The nanobody studied here covers a largely helical surface of a DUF732 domain-containing protein from Mycobacterium asiaticum. This surface combines aromatic, polar and charged side chains with short stretches of loop. All structures and outcomes below are computed, with each change judged by how a model rates the predicted interface, and nothing is measured.

Target sequence: MTLQDHNYTKWLSESGVNYQGRVSTQWMIDQAHTTCSMLDQDPTPATYQATMARLVGGPGNFTQQEAKSTVYAAIQTYCHNHISLVFG

Starting nanobody: QVQLVESGGGLVQAGGSLRLSCAASGFTSSGDLMRWYRQAPGKEREWVAAIVGVLGSTYYADSVKGRFTISRDNAKNTVYLQMNSLKPEDTAVYYCNVFGSSGGGLMTDYWGQGTQVTVSA

In silico complex, binder last:
């Protein structure tokens, strides 16, 4: 687990995203990279919303607020160049 | 209970300066996303500036780059917007937004009630 991955999982915990028992830590890291790949291909508000919707509909059964906090942490950690999509 | 209180608005002549403050209380989170928005009469609310994360990286809308500066004082839980070289088109109600949490819970958006800025020609 990289330093980046450690910082990501620490931030998720501090943001109140309690994913353990639902999905693995590695699954969360993999989804963060998927979020960044989606935004790399199409950096639009619609795709930003889709990154959150994918988590809500996924195996972790995340709430909308959990998904928002998760995507914010992912963008901030792994693809900060997309951070302006969070500003709305 | 979370509270956001904006202050520092007022009437100023074009070319003048104002400093807005947003005093935040009740937040327990770190790395909060803090933003300023504005809304002029008859227009949609627009994003103005953001200060992001623990490092405090700053971002600005193109219309205010070079004139406005966002900053924060973590010890006071206060975010500021220094507005210089004000123009009549900057006239709006300015709103503070914080994406953060209270009581160790999940982060969410909180909004202030706004402060009026009026820039006369």
């Amino acid at each position: 687990m990289t330093l980046q991955d450690h910082n990501y999982t620490k931030w998720l915990s501090e943001s109140g995203v309690n994913y353990q028992g639902r999905v693995s830590t590695q699954w969360m890291i993999d989804q963060a990279h998927t979020t960044c790949s989606m935004l790399d291909q199409d950096p639009t508000p619609a795709t930003y919303q889709a990154t959150m919707a994918r988590l809500v509909g996924g195996p972790g059964n995340f709430t909308q607020q959990e998904a928002k906090s998760t995507v914010y942490a992912a963008i901030q950690t792994y693809c900060h160049n997309h951070i302006s999509l969070v500003f709305g | 209970q979370v509270q956001l209180v904006e202050s520092g608005g007022g009437l100023v002549q074009a070319g003048g300066s104002l400093r807005l403050s947003c005093a935040a209380s009740g937040f327990t989170s770190s790395g909060d996303l803090m933003r300023w928005y504005r809304q002029a009469p008859g227009k949609e609310r627009e994003w103005v500036a953001a200060i992001v994360g623990v490092l405090g990286s700053t971002y600005y809308a193109d219309s205010v780059k070079g004139r406005f500066t966002i900053s924060r004082d973590n010890a006071k839980n206060t975010v500021y917007l220094q507005m210089n070289s004000l123009k009549p088109e900057d006239t709006a109600v300015y709103y503070c937004n914080v994406f953060g949490s209270s009581g160790g819970g999940l982060m969410t958006d909180y909004w202030g009630q706004g402060t009026q800025v009026t820039v006369s020609a």

Residues are numbered sequentially along each chain, without an antibody numbering scheme. Each variant is made from the incumbent, the best design up to that point, and is compared with it. Every swap is in the binder.

## Leu33 in CDR1

Q: How does swapping Leu33 to Thr alter the interaction between binder and target?

A: The predicted interaction is diminished. Leu33 rests against the target's Tyr72 and Phe87, and with Thr the model no longer settles on a reliable complex. Threonine is shorter and partly polar, so it probably covers these aromatic rings less well. The starting design remains the incumbent.

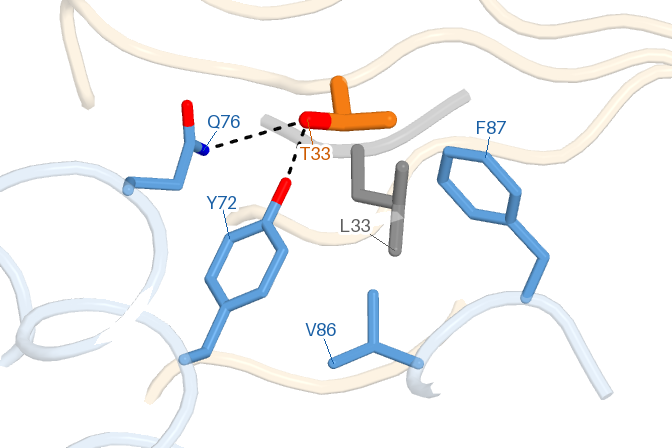
Leu33 to Thr near the target's Tyr72, Gln76, Val86 and Phe87, with the old side chain gray, the new one orange and target residues blue. In every panel, a dashed line is a polar contact in that particular model; the text counts only contacts that most of the models share.

## Arg35 in CDR1

Q: What is Arg35 to Tyr likely to do to binding?

A: Likely diminish it greatly. Arg35 lies against the target's Phe87 and hydrogen bonds to the backbone of Val86 and Phe87, although it also brings a positive charge near the target's Lys68. Tyrosine removes that possible repulsion, yet the variant has no dependable placement. The arginine's flexible reach and its hydrogen bonds appear to be worth more than the charge costs, and Arg35 stays.

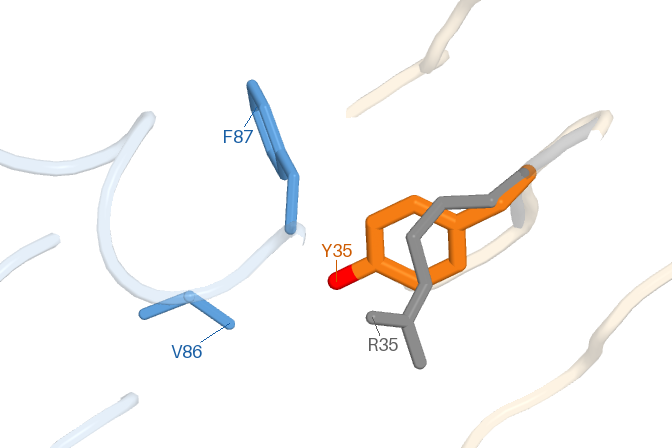
Arg35 to Tyr, laid onto the earlier design's pose, with the target's Val86 and Phe87.

## Ser30 in CDR1

Q: Is the Ser30 to Arg variant affinity-enhancing, affinity-reducing or neutral?

A: Predicted to be roughly neutral. Ser30 only grazes the target's Glu14, whereas the longer, positive arginine forms a salt bridge with it. A charge pair at the edge of an interface often gains little, because both partners are already well served by water, and that may be the case here. The incumbent is unchanged.

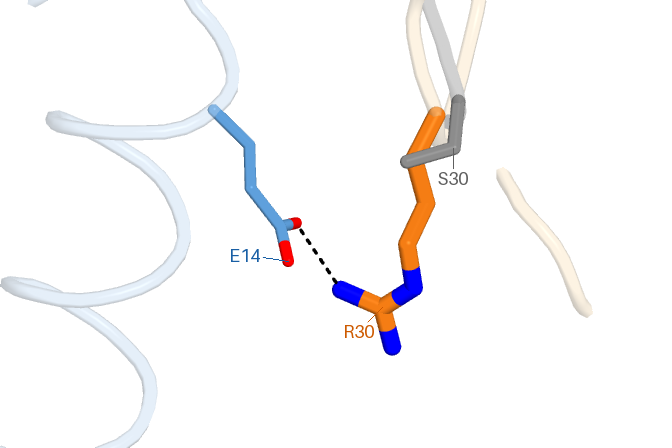
Ser30 to Arg beside the target's Glu14.

## Phe99 in CDR3

Q: How does Phe99 to Gly alter the interaction?

A: The computed interaction is sharply diminished. The ring of Phe99 lies across Lys68, Ser69 and Tyr72 on a target helix. Glycine takes away the whole side chain, and the model cannot dock the variant with any certainty. The swap presumably leaves a hollow in the interface and may also loosen the base of CDR3. Phe99 is retained.

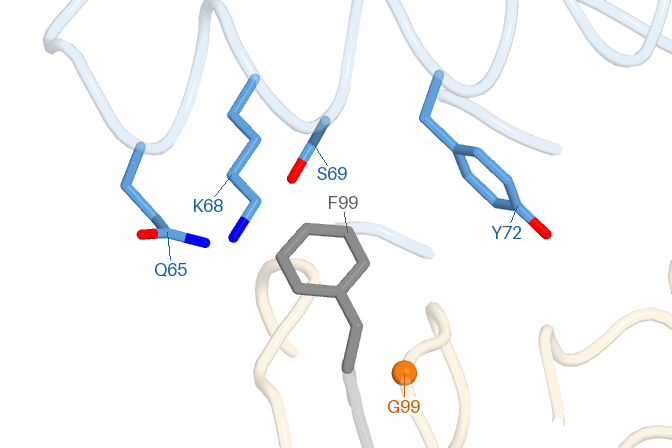
Phe99 to Gly facing the target's Gln65, Lys68, Ser69 and Tyr72.

## Ser30 in CDR1 and Leu106 in CDR3

Q: What are Ser30 to Arg and Leu106 to Gly, made together, likely to do to binding?

A: Likely enhance it. Leu106 uses its side chain to touch the target's Gly16, Val17, Gln65 and Glu66. Gly106 instead makes hydrogen bonds through its backbone, to the backbone of Ser15 and Gly16 and to Gln65. Nearby, the binder's Gly105 gains a backbone bond with the target's Gly16, and the binder's Ser101 settles against the target's Ser15 and bonds to its backbone. In exchange, the binder's Met107 gives up its backbone bond with Ser15, and the binder's Tyr59 no longer leans on the target's His80.

Arg30 again pairs with the target's Glu14, and now adds a backbone hydrogen bond to Trp11 while lying near the similarly charged Lys10. Since Arg30 alone is about neutral, the gain probably depends on Gly106, which may let the loop lie closer to the target. Gly106 is not tested alone, however, so the swaps may cooperate. Both pass into the new incumbent.

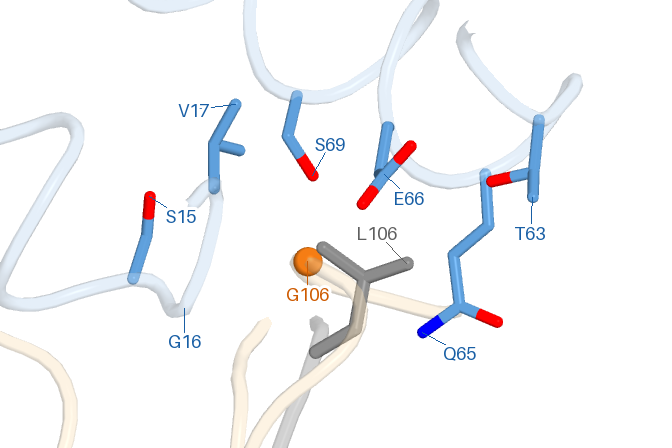
Leu106 to Gly among the target's Ser15, Gly16, Val17, Thr63, Gln65, Glu66 and Ser69.

## Tyr59 in CDR2

Q: Classify the Tyr59 to Ile variant as affinity-enhancing, affinity-reducing or neutral.

A: Strongly affinity-reducing, by prediction. Tyr59 hydrogen bonds to the target's His80 and covers Ile83 and Phe87. Isoleucine is hydrophobic, but it has neither the broad ring nor the hydroxyl, and no convincing complex emerges. This variant cannot tell us which loss matters more. The incumbent keeps Tyr59.

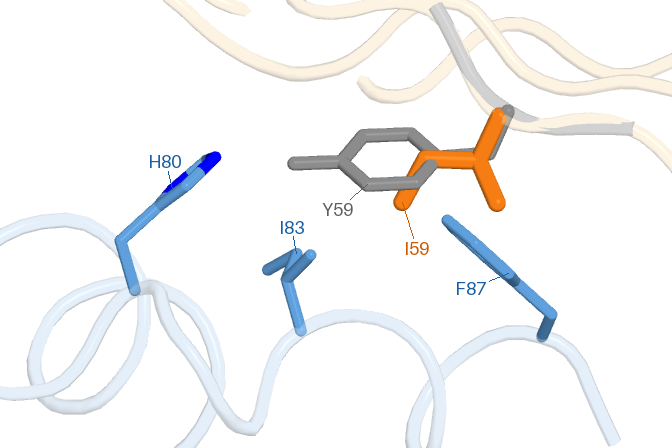
Tyr59 to Ile next to the target's His80, Ile83 and Phe87.

## Position 99 in CDR3

Q: How does Phe99 to Leu alter the interaction?

A: The modelled interaction is diminished. Leucine still reaches the target's Lys68 and Tyr72 but misses Ser69, which the phenylalanine touches. The binder's Ser101 also loses its contact and hydrogen bond with the target's Ser15. Leucine does less harm than glycine, which suggests that hydrophobic bulk does part of the job and a full ring fills the space better. Phe99 stays.

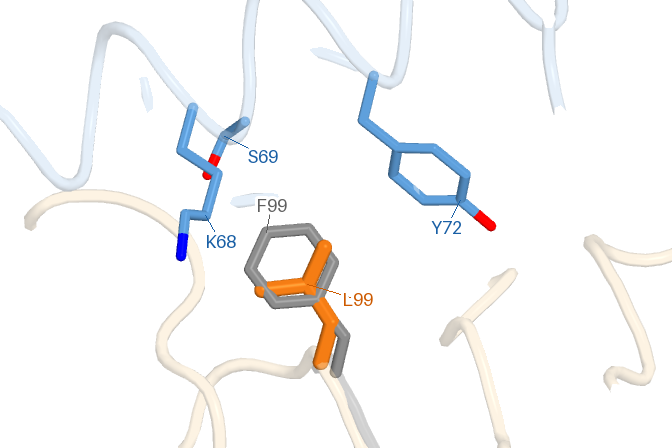
Phe99 to Leu against the target's Lys68, Ser69 and Tyr72.

## Val52 in CDR2

Q: What is Val52 to Phe likely to do to binding?

A: Likely diminish it severely. Val52 nestles among the target's Tyr72, Ile83 and Phe87. Phenylalanine suits their nonpolar chemistry, but the model finds no trustworthy arrangement for the variant. The ring is probably too large for a space that valine already fills, and the swap is dropped.

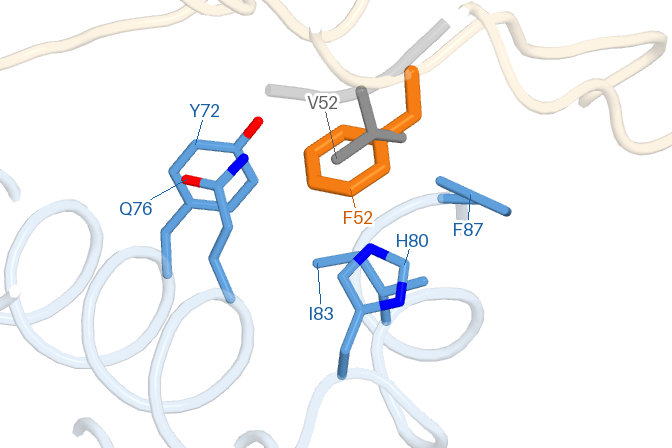
Val52 to Phe with the target's Tyr72, Gln76, His80, Ile83 and Phe87.

## Asp109 in CDR3

Q: Is the Asp109 to Ser variant affinity-enhancing, affinity-reducing or neutral?

A: Predicted to be strongly affinity-reducing. Asp109 forms a salt bridge with the target's Lys68. Serine is shorter and uncharged, and the variant's position on the target becomes uncertain. This bridge may count for more than the one at position 30 because Lys68 lies within the main interface, beside the binder's Phe99 and positive Arg35, where an unbalanced charge could be costly. Asp109 is kept.

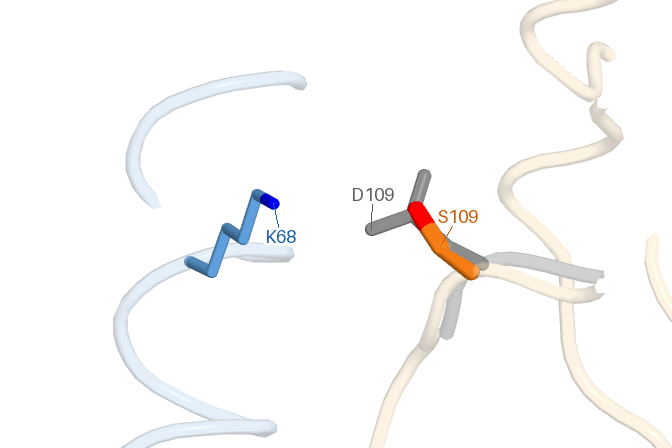
Asp109 to Ser opposite the target's Lys68.

## Gly106 in CDR3

Q: How does Gly106 to Asp alter the interaction?

A: The predicted interaction is greatly diminished. The backbone of Gly106 bonds to the target's Ser15, Gly16 and Gln65, and with Asp no reliable binding mode is found. A side chain plausibly obstructs this close approach, and a negative one near the target's Glu66 could add repulsion. The incumbent keeps its glycine.

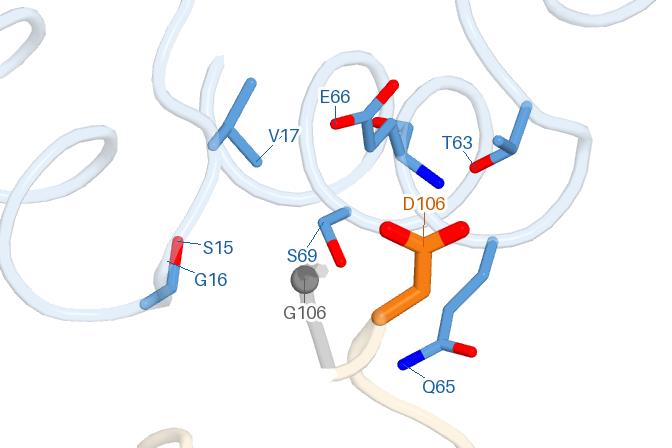
Gly106 to Asp, laid onto the earlier design's pose, with the target's Ser15, Gly16, Val17, Thr63, Gln65, Glu66 and Ser69.

## Position 33 in CDR1

Q: What is Leu33 to Phe likely to do to binding?

A: Likely diminish it by a wide margin. In the incumbent, Leu33 touches the target's Tyr72, Val86 and Phe87. An extra ring might seem a natural partner for these residues, but the model cannot place the variant securely. With both the smaller threonine and the larger phenylalanine faring worse, the site appears to select for size and shape as well as nonpolar character. Leu33 remains.

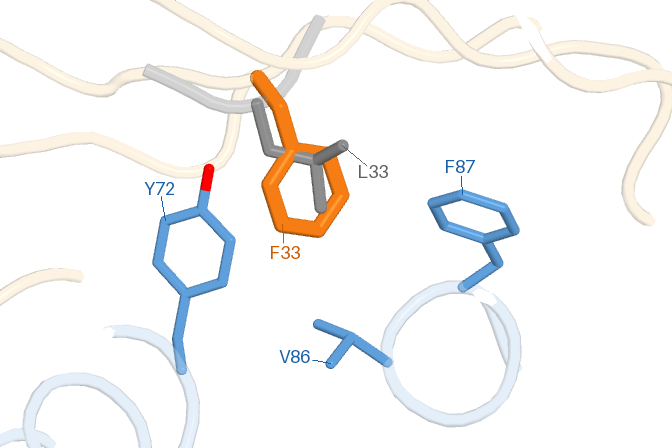
Leu33 to Phe near the target's Tyr72, Val86 and Phe87.

## Gly104 in CDR3

Q: Classify the Gly104 to Pro variant as affinity-enhancing, affinity-reducing or neutral.

A: Affinity-enhancing, according to the model. Gly104 only brushes the target's Gly16, and proline brushes Gly16 and Asn18, so direct contacts explain little. Proline restricts the backbone, and it may help hold this glycine-rich loop in a shape that fits the target. The Pro104 variant becomes the incumbent.

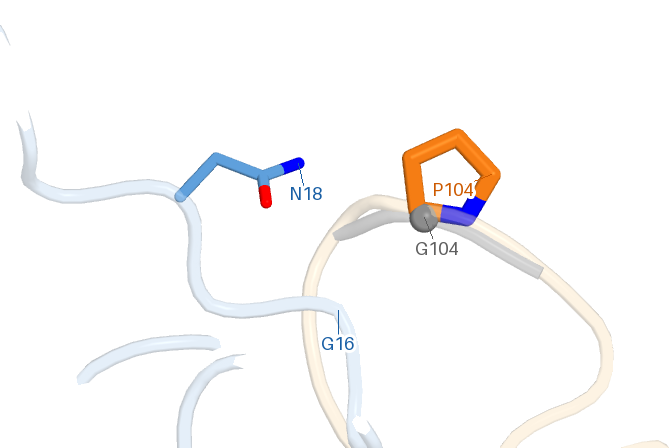
Gly104 to Pro by the target's Gly16 and Asn18.

## Position 106 in CDR3

Q: How does Gly106 to Ile alter the interaction?

A: The computed interaction is heavily diminished. Isoleucine touches the target's Gly16, Val17, Gln65 and Glu66, as the original leucine does, but the backbone bonds that glycine makes with Ser15, Gly16 and Gln65 disappear. The binder's Gly105 also loses its bond with Gly16, and its Ser101 comes away from Ser15.

This largely undoes the loop contacts that arrive with Gly106. Taken with the leucine and aspartate designs, it suggests that a side chain here keeps the two backbones apart. Gly106 is retained.

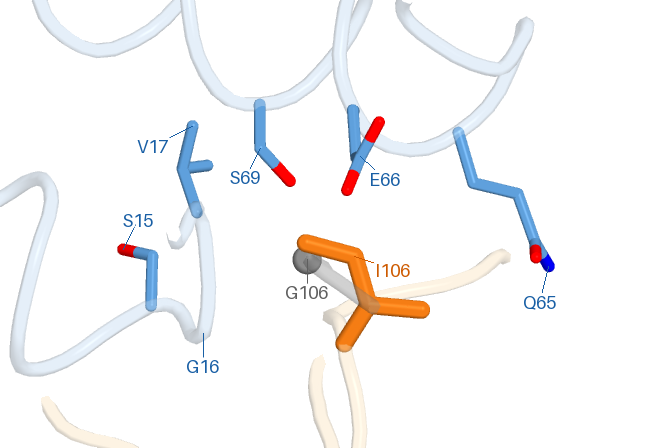
Gly106 to Ile among the target's Ser15, Gly16, Val17, Gln65, Glu66 and Ser69.

## Met107 in CDR3

Q: What is Met107 to Leu likely to do to binding?

A: Likely little or nothing. Both residues lie against the target's Ser15, Ser69 and Tyr72, and both make a backbone hydrogen bond to Ser69. Leucine seems similar enough in bulk and character to stand in for methionine. The binder's Ser101 loses its hold on Ser15 at no evident cost, so that loss alone probably does not explain the Leu99 and Ile106 results. The incumbent keeps Met107.

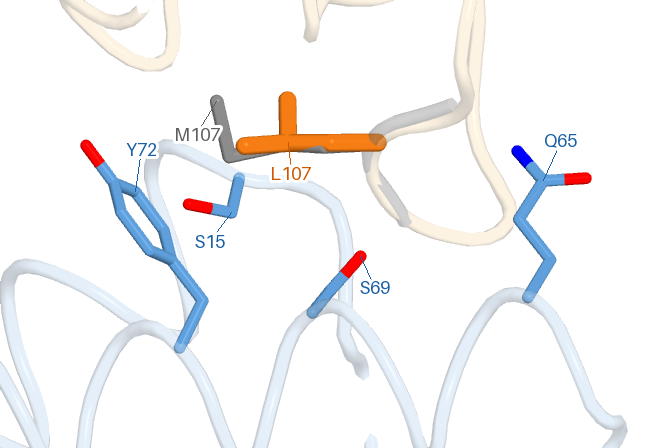
Met107 to Leu with the target's Ser15, Gln65, Ser69 and Tyr72.

## Position 52 in CDR2

Q: Is the Val52 to Gly variant affinity-enhancing, affinity-reducing or neutral?

A: Expected to be strongly affinity-reducing. Glycine removes the side chain that meets the target's Tyr72, Ile83 and Phe87, and the modelled complex is no longer dependable. If phenylalanine overfills this space, glycine probably leaves it empty. A compact hydrophobic residue fits both observations, and Val52 stays.

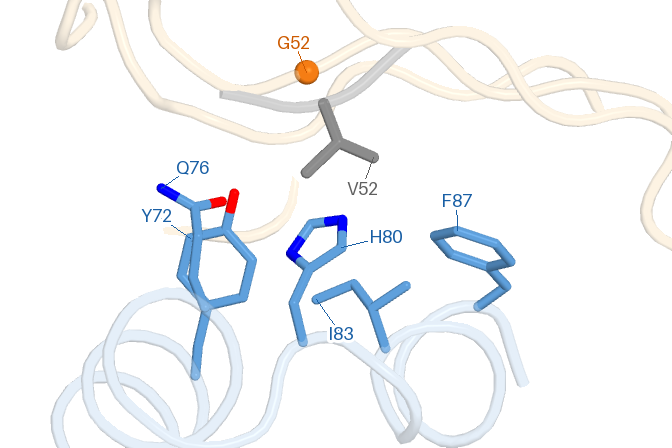
Val52 to Gly, laid onto the earlier design's pose, with the target's Tyr72, Gln76, His80, Ile83 and Phe87.

## Gly53 in CDR2

Q: How does Gly53 to Ser alter the interaction?

A: The predicted interaction is enhanced. Gly53 skims the target's Tyr72 and Gln76, while Ser53 makes no consistent contact with the target, and the binder's neighboring Val52 loses touch with Ile83. The contacts do not account for the gain. Serine may steady CDR2 by narrowing its choice of shapes, but that is conjecture. Ser53 joins the incumbent.

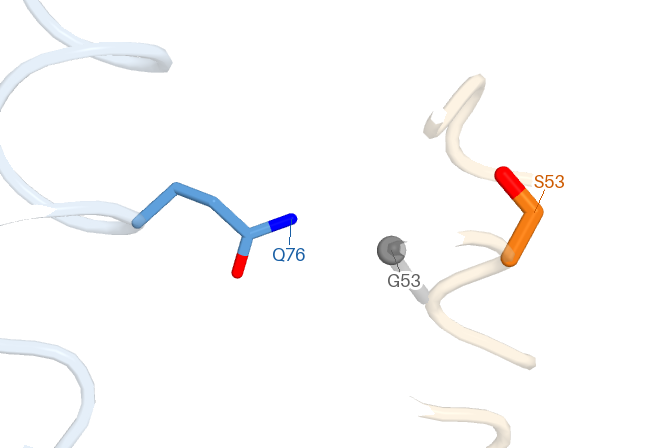
Gly53 to Ser near the target's Gln76.

## Gly56 in CDR2

Q: What is Gly56 to Asp likely to do to binding?

A: Likely enhance it. Neither residue keeps up a contact with the target, so the effect seems indirect. The binder's Val54 now rests against the target's Gln76, while over in CDR3, Gly106 loses its backbone bond with the target's Ser15. Aspartate is comfortable in turns and in water, and it may favor a CDR2 shape that brings Val54 into reach. This variant takes over as the incumbent.

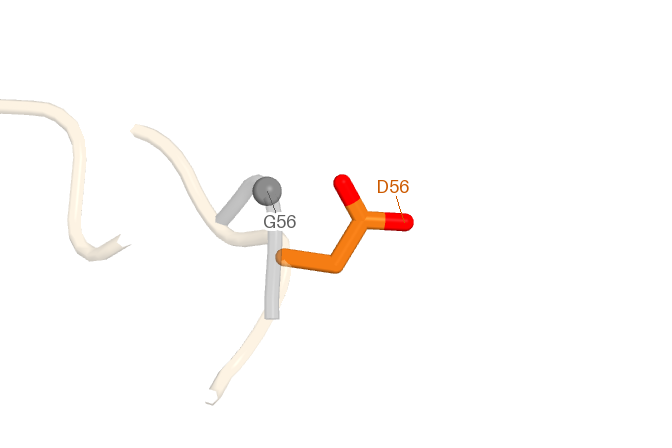
Gly56 to Asp, with no target residue close enough to be drawn.

## Position 107 in CDR3

Q: Classify the Met107 to Thr variant as affinity-enhancing, affinity-reducing or neutral.

A: Strongly affinity-reducing in the prediction. In this incumbent, Met107 reaches the target's Trp11 and Ser15 and bonds through its backbone to Ser69. With Thr, the model cannot position the binder reliably. Since leucine is tolerated in an earlier incumbent, the position seems to need a fairly long nonpolar side chain, which the short, polar threonine cannot supply. Met107 is kept.

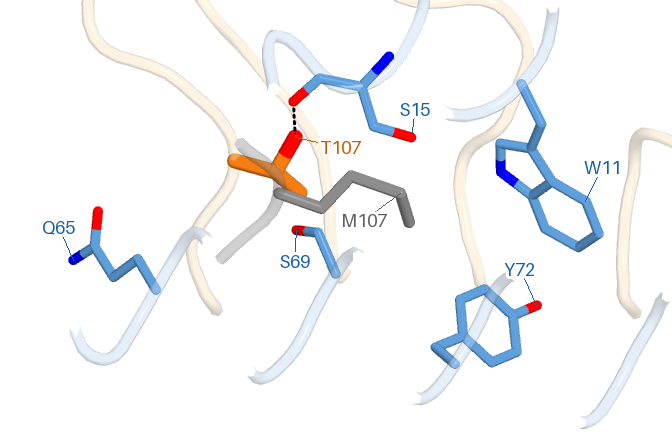
Met107 to Thr with the target's Trp11, Ser15, Gln65, Ser69 and Tyr72.

## What this target wants

The best design overall carries Ser30 to Arg, Gly53 to Ser, Gly56 to Asp, Gly104 to Pro and Leu106 to Gly. Its predicted interface is confident and rates far above that of the starting nanobody.

Final sequence: QVQLVESGGGLVQAGGSLRLSCAASGFTSRGDLMRWYRQAPGKEREWVAAIVSVLDSTYYADSVKGRFTISRDNAKNTVYLQMNSLKPEDTAVYYCNVFGSSGPGGMTDYWGQGTQVTVSA

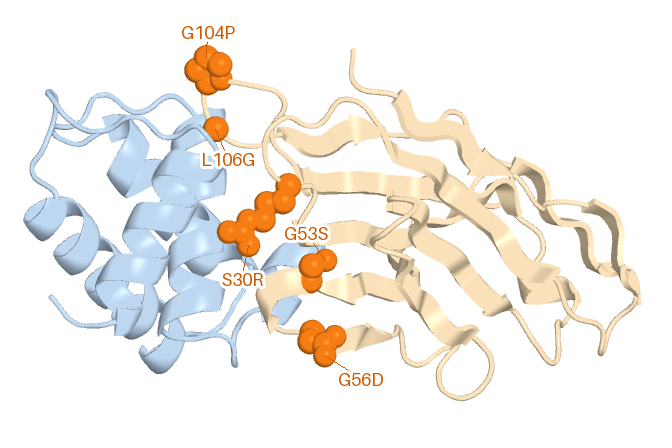
The whole final complex, with the target pale blue, the binder pale orange and the side chains that differ from the start as orange spheres.

The predictions favor a closely fitted nonpolar cover over the target's Tyr72, Ile83 and Phe87. On the binder, that means a medium-sized leucine at 33, a compact valine at 52 and aromatic rings at 59 and 99. Framework Trp47 and CDR2 Ala50 also touch Phe87, though neither is varied. Among polar residues, the model favors Arg35 for the target backbone at Val86 and Phe87, and the negative Asp109 for Lys68. Arg30 pairs with the target's Glu14 but does little on its own.

At the target's Ser15, Gly16 and Gln65, the predictions favor a close approach by the CDR3 backbone, with glycine at 106, proline at 104 and methionine or leucine at 107. Ser53 and Asp56 are favored too, perhaps for shaping CDR2.

The changes to avoid, as modelled, are enlarging or shrinking the side chains at 33 and 52, removing the rings at 59 and 99, giving up Arg35 or Asp109, placing a short polar residue at 107, and putting a side chain at 106.